The target is an IDEAL domain-containing protein from Bacillaceae. Its binding site is largely helical, with a strand and short loops at the edge, and the binder is an antibody Fv.

Target sequence: MYKNGFARSQMARSMSRETFLKYVATTIERQLQEWNASYAVVVLKLTDYHVWVNGTEEYYELSVAVDELEQLQKSSPYALDRHIWRLLQNQGLSIEKGYGDYIEFVMQ

Starting design: VH: QVQLQESGPGLVKPSQTLSLTCSFSGFSASSRSFAVGWIRQPSGKGLEWLAHITGRDTTSYNPSLKSRLTISKDTSKNQVSLKITSVTAADTAVYFCARELGYGRGIGSWGQGTLVTVSS VL: DIQMTQSTSSLSASVGDRVTITCRASQSISYFLNWYQQKPGKAVKLLIYWTSRLQSGVPSRFSGSGSGTDYTLTISSLQQEDFATYFCQQEYGASITFGQGTKLEIK

Backbone model:
Amino acid sequence: MYKNGFARSQMARSMSRETFLKYVATTIERQLQEWNASYAVVVLKLTDYHVWVNGTEEYYELSVAVDELEQLQKSSPYALDRHIWRLLQNQGLSIEKGYGDYIEFVMQ
Amino acid sequence: QVQLQESGPGLVKPSQTLSLTCSFSGFSASSRSFAVGWIRQPSGKGLEWLAHITGRDTTSYNPSLKSRLTISKDTSKNQVSLKITSVTAADTAVYFCARELGYGRGIGSWGQGTLVTVSS
Amino acid sequence: DIQMTQSTSSLSASVGDRVTITCRASQSISYFLNWYQQKPGKAVKLLIYWTSRLQSGVPSRFSGSGSGTDYTLTISSLQQEDFATYFCQQEYGASITFGQGTKLEIK
């Protein structure tokens, strides 16, 4: 099931950066769990926002600075999703066909 | 201190395979954050990114050249290699290897470059 | 494939001048824009990443700004060692592409 870009744009404009990152992280977690139910995503704020993705044999760690998050949230509806997926992919996470057209839309 | 150094044949004949090696120190080829790429610059022209390889062996290639490029890594030697098949005069350039720092972080450390001339 | 255009190929200025070099992307690149300095006989040097972040060891007279498709590099008070060619580069797309370069000549 594919989310409407209009709805995502409204969330990006109205949500705080922490709430928006948590929403995006939850969206990513749901997609990962469709591929393997054991995936979990944890968001932690230190100096930067840290995103931990626990997989079946490995884990992935990435970070997003506060200003990067603000800029990505303002730039396009799925810019933050794409950034996180590109970081995960660059660390070797396999990107597969997703639920609905989410992956195809985000990774374009 | 991060250092990268290119080595190559200097002169290659058309239709042959060009092989380049990047030797590096000051960072680990086994790190999750490892990424090394290749960039070239024909004489008097701009920079053209060719390929990169990551610590987990994920590769990415310039789509206009992808059919001719192969990038590989030897972690035990701290080396990254690039092969370009079926070279022509258009492949004459200075070739650089460089450490890519991650998405949104740029290409942080560059080698001095090595000139490769494709000529009969 | 995202094309990067530096409309000025050569620029002359005097020591102490404020210099601005521009770069335009063929589509929005969401702040994924970096700047490099190339001098003859020397390794290429990263100056600015993520539009406006100064790389470690780069003098504070260098700054970057922009958004969407339009980005700028500014040198607030030009020094003699700033004679070089400057390249912008995007990393938003699947492949990395560079602008054609702007050669800065010091009068």

All structures and binding effects described here are computational predictions, not experimental measurements. Residues are numbered sequentially along each chain rather than by an antibody scheme.

In the starting design, the light chain lies against helical target residues, from acidic D67 and E68 through nonpolar L72 to basic R82 and R86. The heavy chain shares part of this surface and also reaches target E58, Y59, Y60 and Q91. Each variant is compared with the working design, the best one up to that point.

## Variant 1: heavy-chain R56L and Y103I

Swapping in heavy-chain R56L and Y103I together is predicted to be damaging. In CDR-H2, R56 forms a salt bridge with target E58, rests against Y60 and Q91, and hydrogen bonds to the Q91 backbone. Heavy-chain Y103, in CDR-H3, lies on target R86 and L87. The smaller aliphatic replacements probably cannot reproduce these contacts, but the variant has no reliable binding geometry, and this comparison does not separate the swaps.

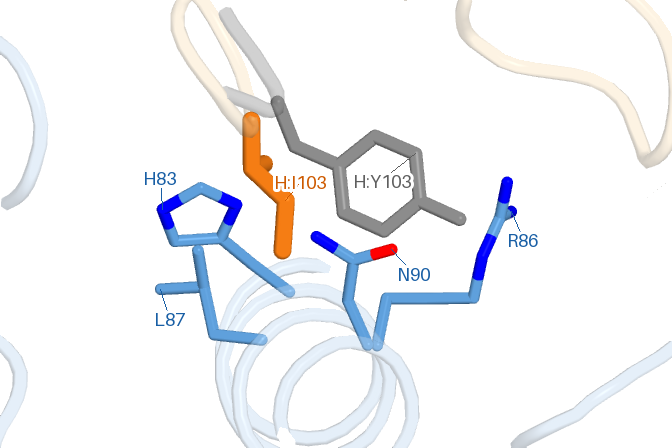
Heavy-chain Y103I overlaid on the earlier pose near target H83, R86, L87 and N90, with the old side chain gray, the new one orange and target residues blue. Here and below, any dashes link polar atoms that lie close in one sampled model; the text goes by what most predictions agree on, which may be fewer bonds.

## Variant 2: heavy-chain R56L

With heavy-chain R56L alone, predicted affinity decreases. The variant cannot be placed on the target with confidence, but leucine has neither a charge to pair with target E58 nor a side-chain donor for the Q91 backbone. This swap is unfavorable even with heavy-chain Y103 intact.

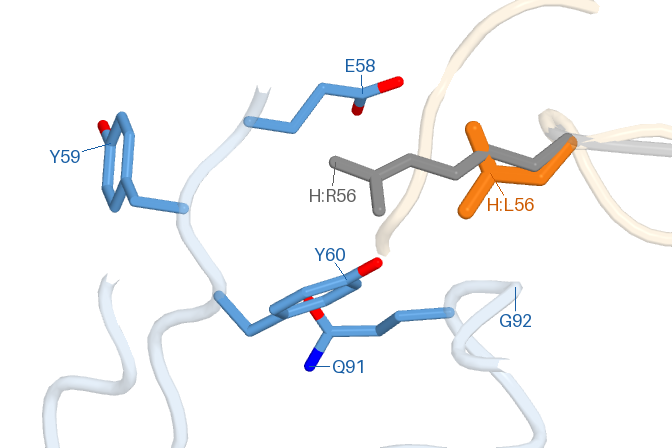
Heavy-chain R56L overlaid on the earlier pose, with target E58, Y59, Y60, Q91 and G92.

## Variant 3: light-chain S30L

Light-chain S30L, in CDR-L1, is expected to reduce affinity. The serine hydrogen bonds to target S75. Leucine removes the hydroxyl and adds nonpolar bulk beside a small polar partner. Either change could be responsible, and the new complex is too uncertain to tell them apart.

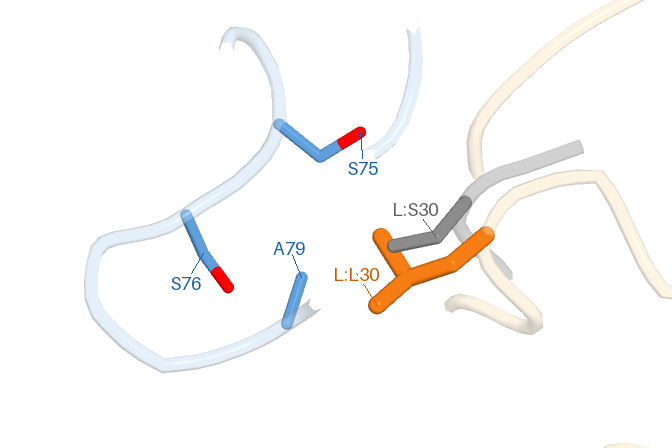
Light-chain S30L beside target S75, S76 and A79.

## Variant 4: heavy-chain R56Q

Predicted affinity decreases with heavy-chain R56Q. Glutamine can still donate hydrogen bonds, but it is shorter than arginine and cannot form the salt bridge with target E58. No dependable pose emerges. Taken with the leucine result, this suggests that the position needs arginine's charge or reach, and that polarity alone is insufficient.

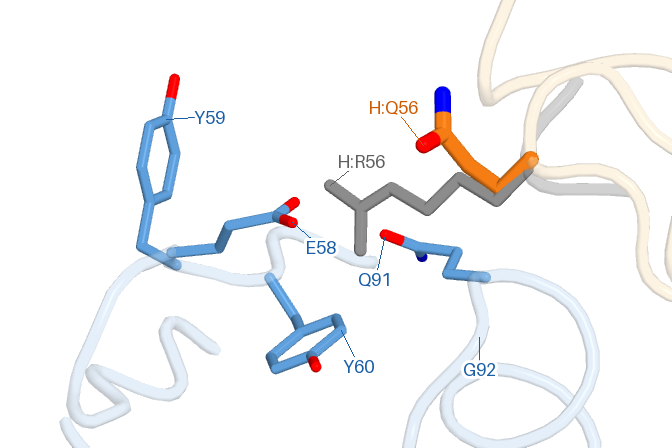
Heavy-chain R56Q overlaid on the earlier pose, with target E58, Y59, Y60, Q91 and G92.

## Variant 5: heavy-chain R32I and R105K

The combination of heavy-chain R32I and R105K is predicted to be damaging. R32, in CDR-H1, hydrogen bonds to the backbone of target Y59, while R105, in CDR-H3, forms a salt bridge with target E68. Isoleucine has no side-chain donor, and lysine keeps the charge but shortens its reach. The new contacts are unresolved, and the loss cannot be assigned to either swap.

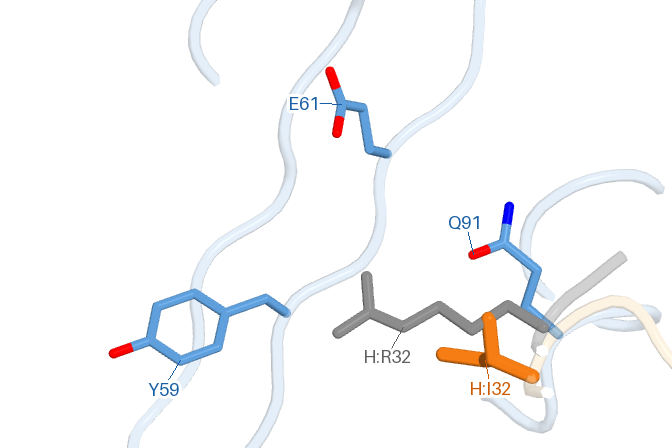
Heavy-chain R32I near target Y59, E61 and Q91.

## Variant 6: light-chain Y31F

The light-chain swap Y31F is expected to reduce affinity. This CDR-L1 tyrosine sits against target Q71, and phenylalanine retains the ring while dropping only the hydroxyl. That hydroxyl has no identified hydrogen bond to the target and the variant's placement is uncertain, so the contacts do not explain the result.

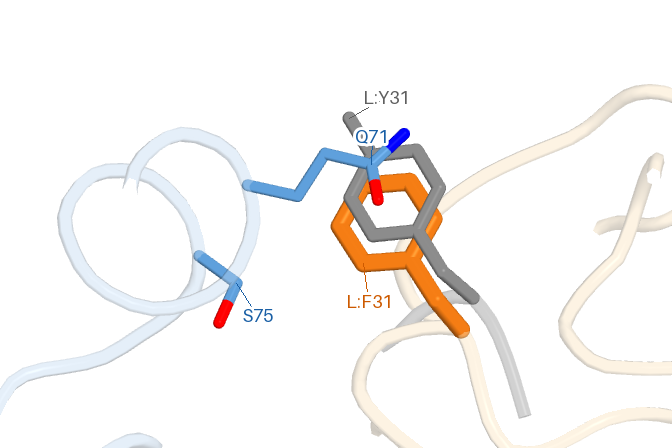
Light-chain Y31F beside target Q71 and S75.

## Variant 7: heavy-chain Y103M

Heavy-chain Y103M lowers predicted affinity. The tyrosine offers a broad, rigid face to target R86 and L87, which a narrow, flexible methionine may cover less well. A preference for the ring would also fit the earlier variant containing isoleucine here, though neither yields a trustworthy structure.

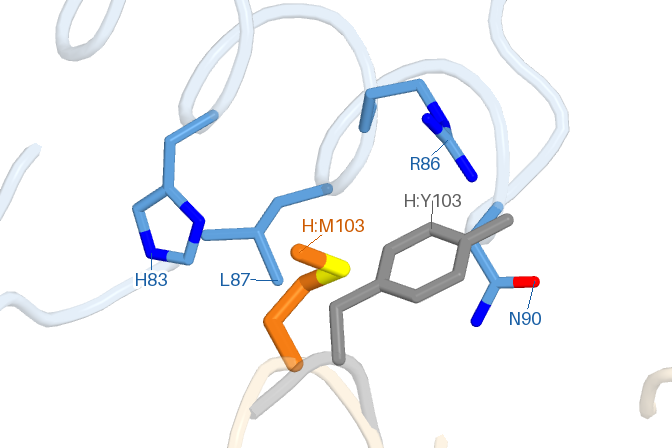
Heavy-chain Y103M overlaid on the earlier pose, with target H83, R86, L87 and N90.

## Variant 8: light-chain R53K

Light-chain R53K is predicted to be strongly advantageous, and this variant becomes the working design. In CDR-L2, the arginine forms salt bridges with target D67 and E68 and also presses against E68. Lysine keeps both salt bridges without that packing, and the hydrogen bond from light-chain S30 to target S75 disappears. The compact amine may fit the acidic pair more comfortably, but the contacts alone do not account for so large a gain.

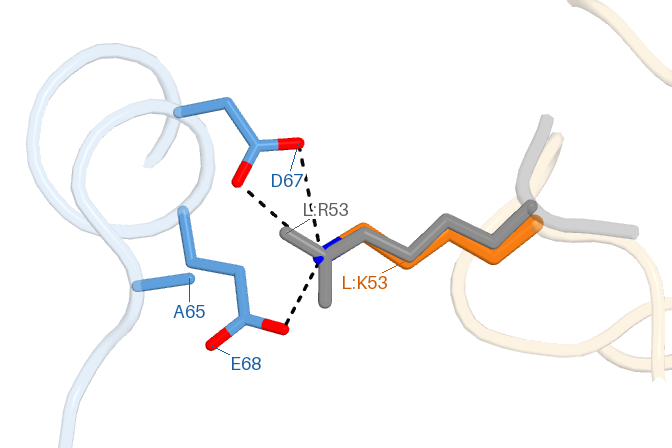
Light-chain R53K with target A65, D67 and E68.

## Variant 9: heavy-chain R32E

With heavy-chain R32E, predicted affinity decreases sharply. In the working design, the arginine both hydrogen bonds to target Y59 and rests against it. Glutamate reverses the charge near target E61, so repulsion may add to the loss of those contacts. There is no reliable pose to confirm this.

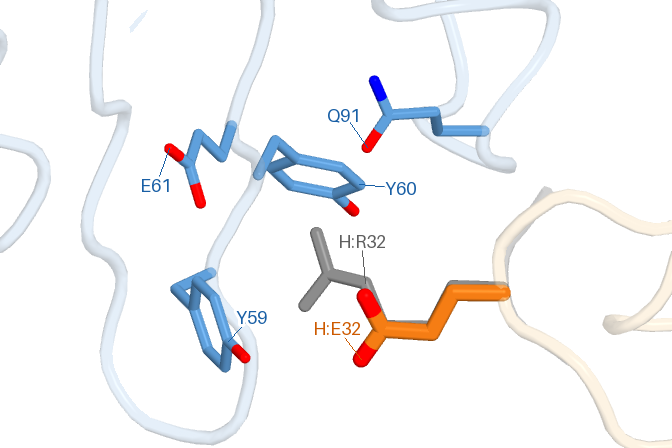
Heavy-chain R32E overlaid on the earlier pose, with target Y59, Y60, E61 and Q91.

## Variant 10: light-chain G93A

Light-chain G93A is predicted to be tolerated, with essentially no change, and is not carried forward. Glycine and alanine at this CDR-L3 position both only graze target R82 and R86. There appears to be room for a methyl group but little for it to gain.

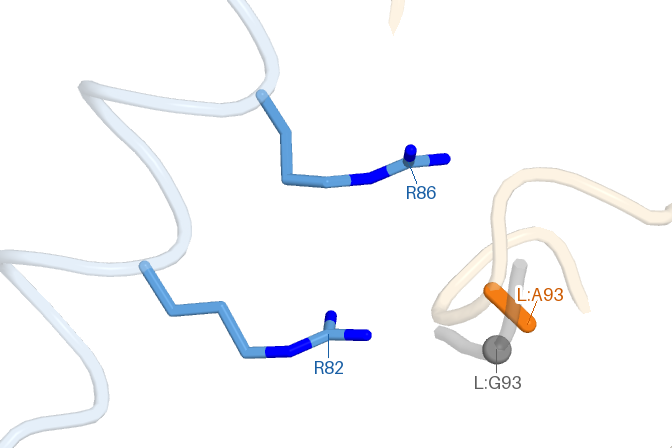
Light-chain G93A beside target R82 and R86.

## Variant 11: heavy-chain H52V and light-chain Y92E

Together, heavy-chain H52V and light-chain Y92E are expected to reduce affinity greatly. H52, in CDR-H2, makes only marginal contact with target N90. Y92, in CDR-L3, lies against target R82 and hydrogen bonds to it through its own backbone. Glutamate could in principle pair with that arginine, but it gives up the aromatic surface. With the complex unresolved and two residues changed, the histidine swap may also be responsible.

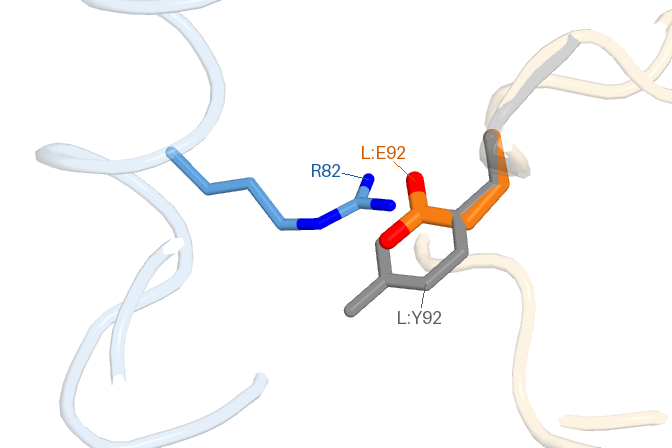
Light-chain Y92E overlaid on the earlier pose next to target R82.

## Variant 12: heavy-chain A35V

Predicted affinity increases with heavy-chain A35V, which joins light-chain R53K in the working design. The CDR-H1 alanine has no persistent target contact, and valine only brushes target N90. New packing appears elsewhere, between heavy-chain T54 and target N90 and between heavy-chain T58 and target G92. The benefit may therefore be indirect, with the larger side chain settling the neighboring CDR-H2 against the target.

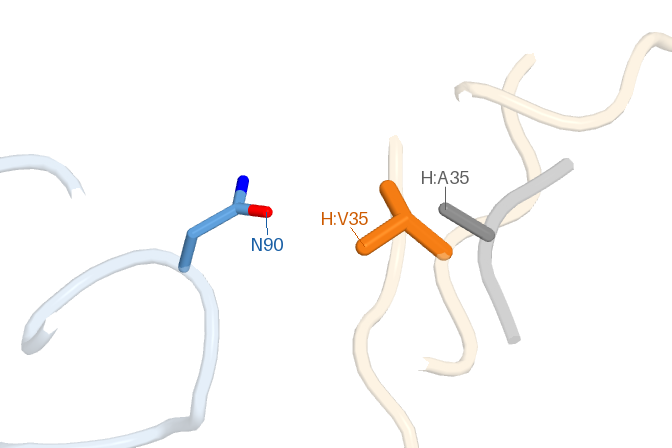
Heavy-chain A35V near target N90.

## Variant 13: heavy-chain H52T and light-chain W50A

Pairing heavy-chain H52T with light-chain W50A is predicted to be severely damaging. The histidine scarcely reaches target N90, whereas the CDR-L2 tryptophan covers target E68, L72 and H83 and hydrogen bonds to Q71. Alanine removes nearly all of that side chain, a plausible cause of the loss, although the swaps are not separated here and no credible pose results.

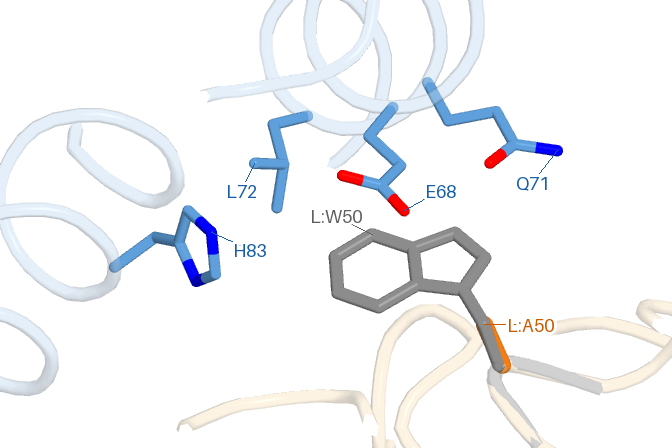
Light-chain W50A overlaid on the earlier pose, with target E68, Q71, L72 and H83.

## Variant 14: light-chain W50L

On its own, light-chain W50L causes a large decrease in predicted affinity. Leucine is hydrophobic, but it lacks both the breadth of the indole and a side-chain donor for target Q71. Although its placement is uncertain, the result suggests that general hydrophobicity cannot replace tryptophan over target L72 and H83.

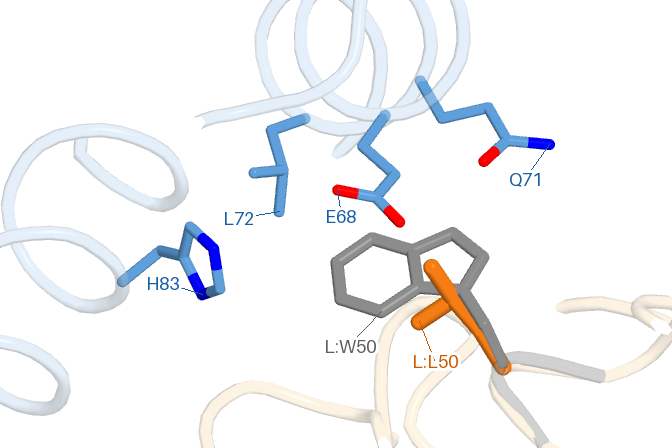
Light-chain W50L overlaid on the earlier pose, with target E68, Q71, L72 and H83.

## Variant 15: heavy-chain R32Y and light-chain Y92W

Heavy-chain R32Y with light-chain Y92W is expected to enhance affinity, and both swaps enter the working design. Heavy-chain position 32 shifts its packing from target Y59 to Q91. Light-chain W92 keeps the tyrosine's contacts with target R82, extends to A79, and adds a hydrogen bond from its own backbone to target R86. Meanwhile, heavy-chain Y103 loses its packing against target H83 and L87. The new aromatic contacts appear to outweigh that loss, though neither swap can be credited alone.

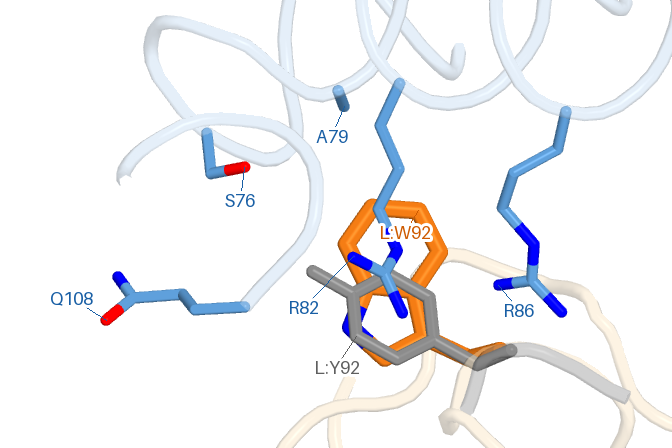
Light-chain Y92W with target S76, A79, R82, R86 and Q108.

## Variant 16: heavy-chain Y103L and light-chain G93W

Predicted affinity decreases steeply when heavy-chain Y103L is combined with light-chain G93W. The tyrosine now lies against target R86 and N90, and the glycine backbone hydrogen bonds to R86. Leucine removes a ring beside this arginine, while tryptophan may crowd a position that accepted the much smaller alanine. Either could matter, and the binding geometry is too doubtful to decide.

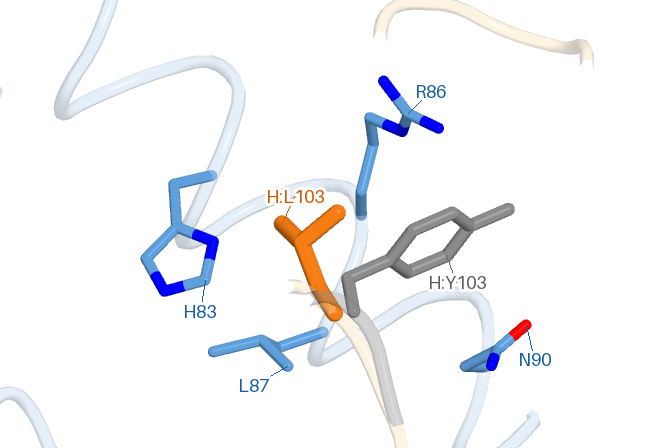
Heavy-chain Y103L overlaid on the earlier pose, with target H83, R86, L87 and N90.

## The final design and the target's preferences

The best design overall is variant 15, which carries heavy-chain R32Y and A35V and light-chain R53K and Y92W. Its predicted affinity is far higher than that of the starting design, and its interface is modelled with confidence.

Final design: VH: QVQLQESGPGLVKPSQTLSLTCSFSGFSASSYSFVVGWIRQPSGKGLEWLAHITGRDTTSYNPSLKSRLTISKDTSKNQVSLKITSVTAADTAVYFCARELGYGRGIGSWGQGTLVTVSS VL: DIQMTQSTSSLSASVGDRVTITCRASQSISYFLNWYQQKPGKAVKLLIYWTSKLQSGVPSRFSGSGSGTDYTLTISSLQQEDFATYFCQQEWGASITFGQGTKLEIK

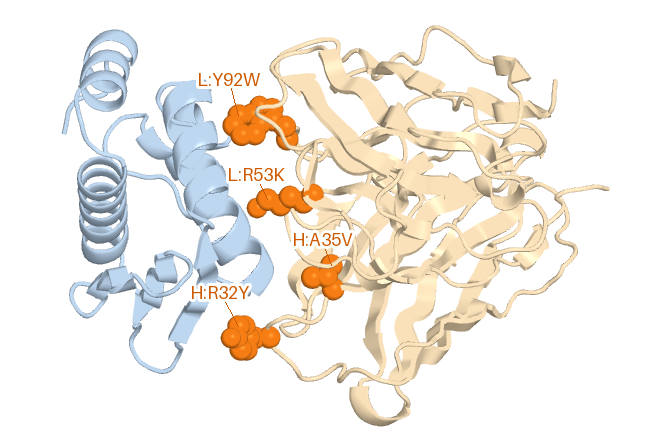
The final complex, with the target pale blue, the binder pale orange and side chains that differ from the start shown as orange spheres.

The predictions favor broad aromatic side chains over the target's helices. Light-chain W50 and F32 cover target L72 and H83, light-chain Y31 meets target Q71, light-chain W92 spans target A79 and R82, and heavy-chain Y103 lies on target R86 and N90. The backbone of light-chain E91, W92 and G93 hydrogen bonds to target R86, and a small residue is the safer choice at light-chain position 93.

Target D67 and E68 are best matched by positive charge, with lysine preferred at light-chain position 53 and heavy-chain R105 also pairing with E68. Around target N90 to G92, the favored arrangement uses heavy-chain R56, Y32 and T54, probably supported by heavy-chain V35.

The predictions argue against trading light-chain W50 or heavy-chain Y103 for smaller nonaromatic side chains, removing the hydroxyl of light-chain Y31, placing leucine at light-chain position 30, neutralizing heavy-chain R56, or introducing a negative charge at heavy-chain position 32.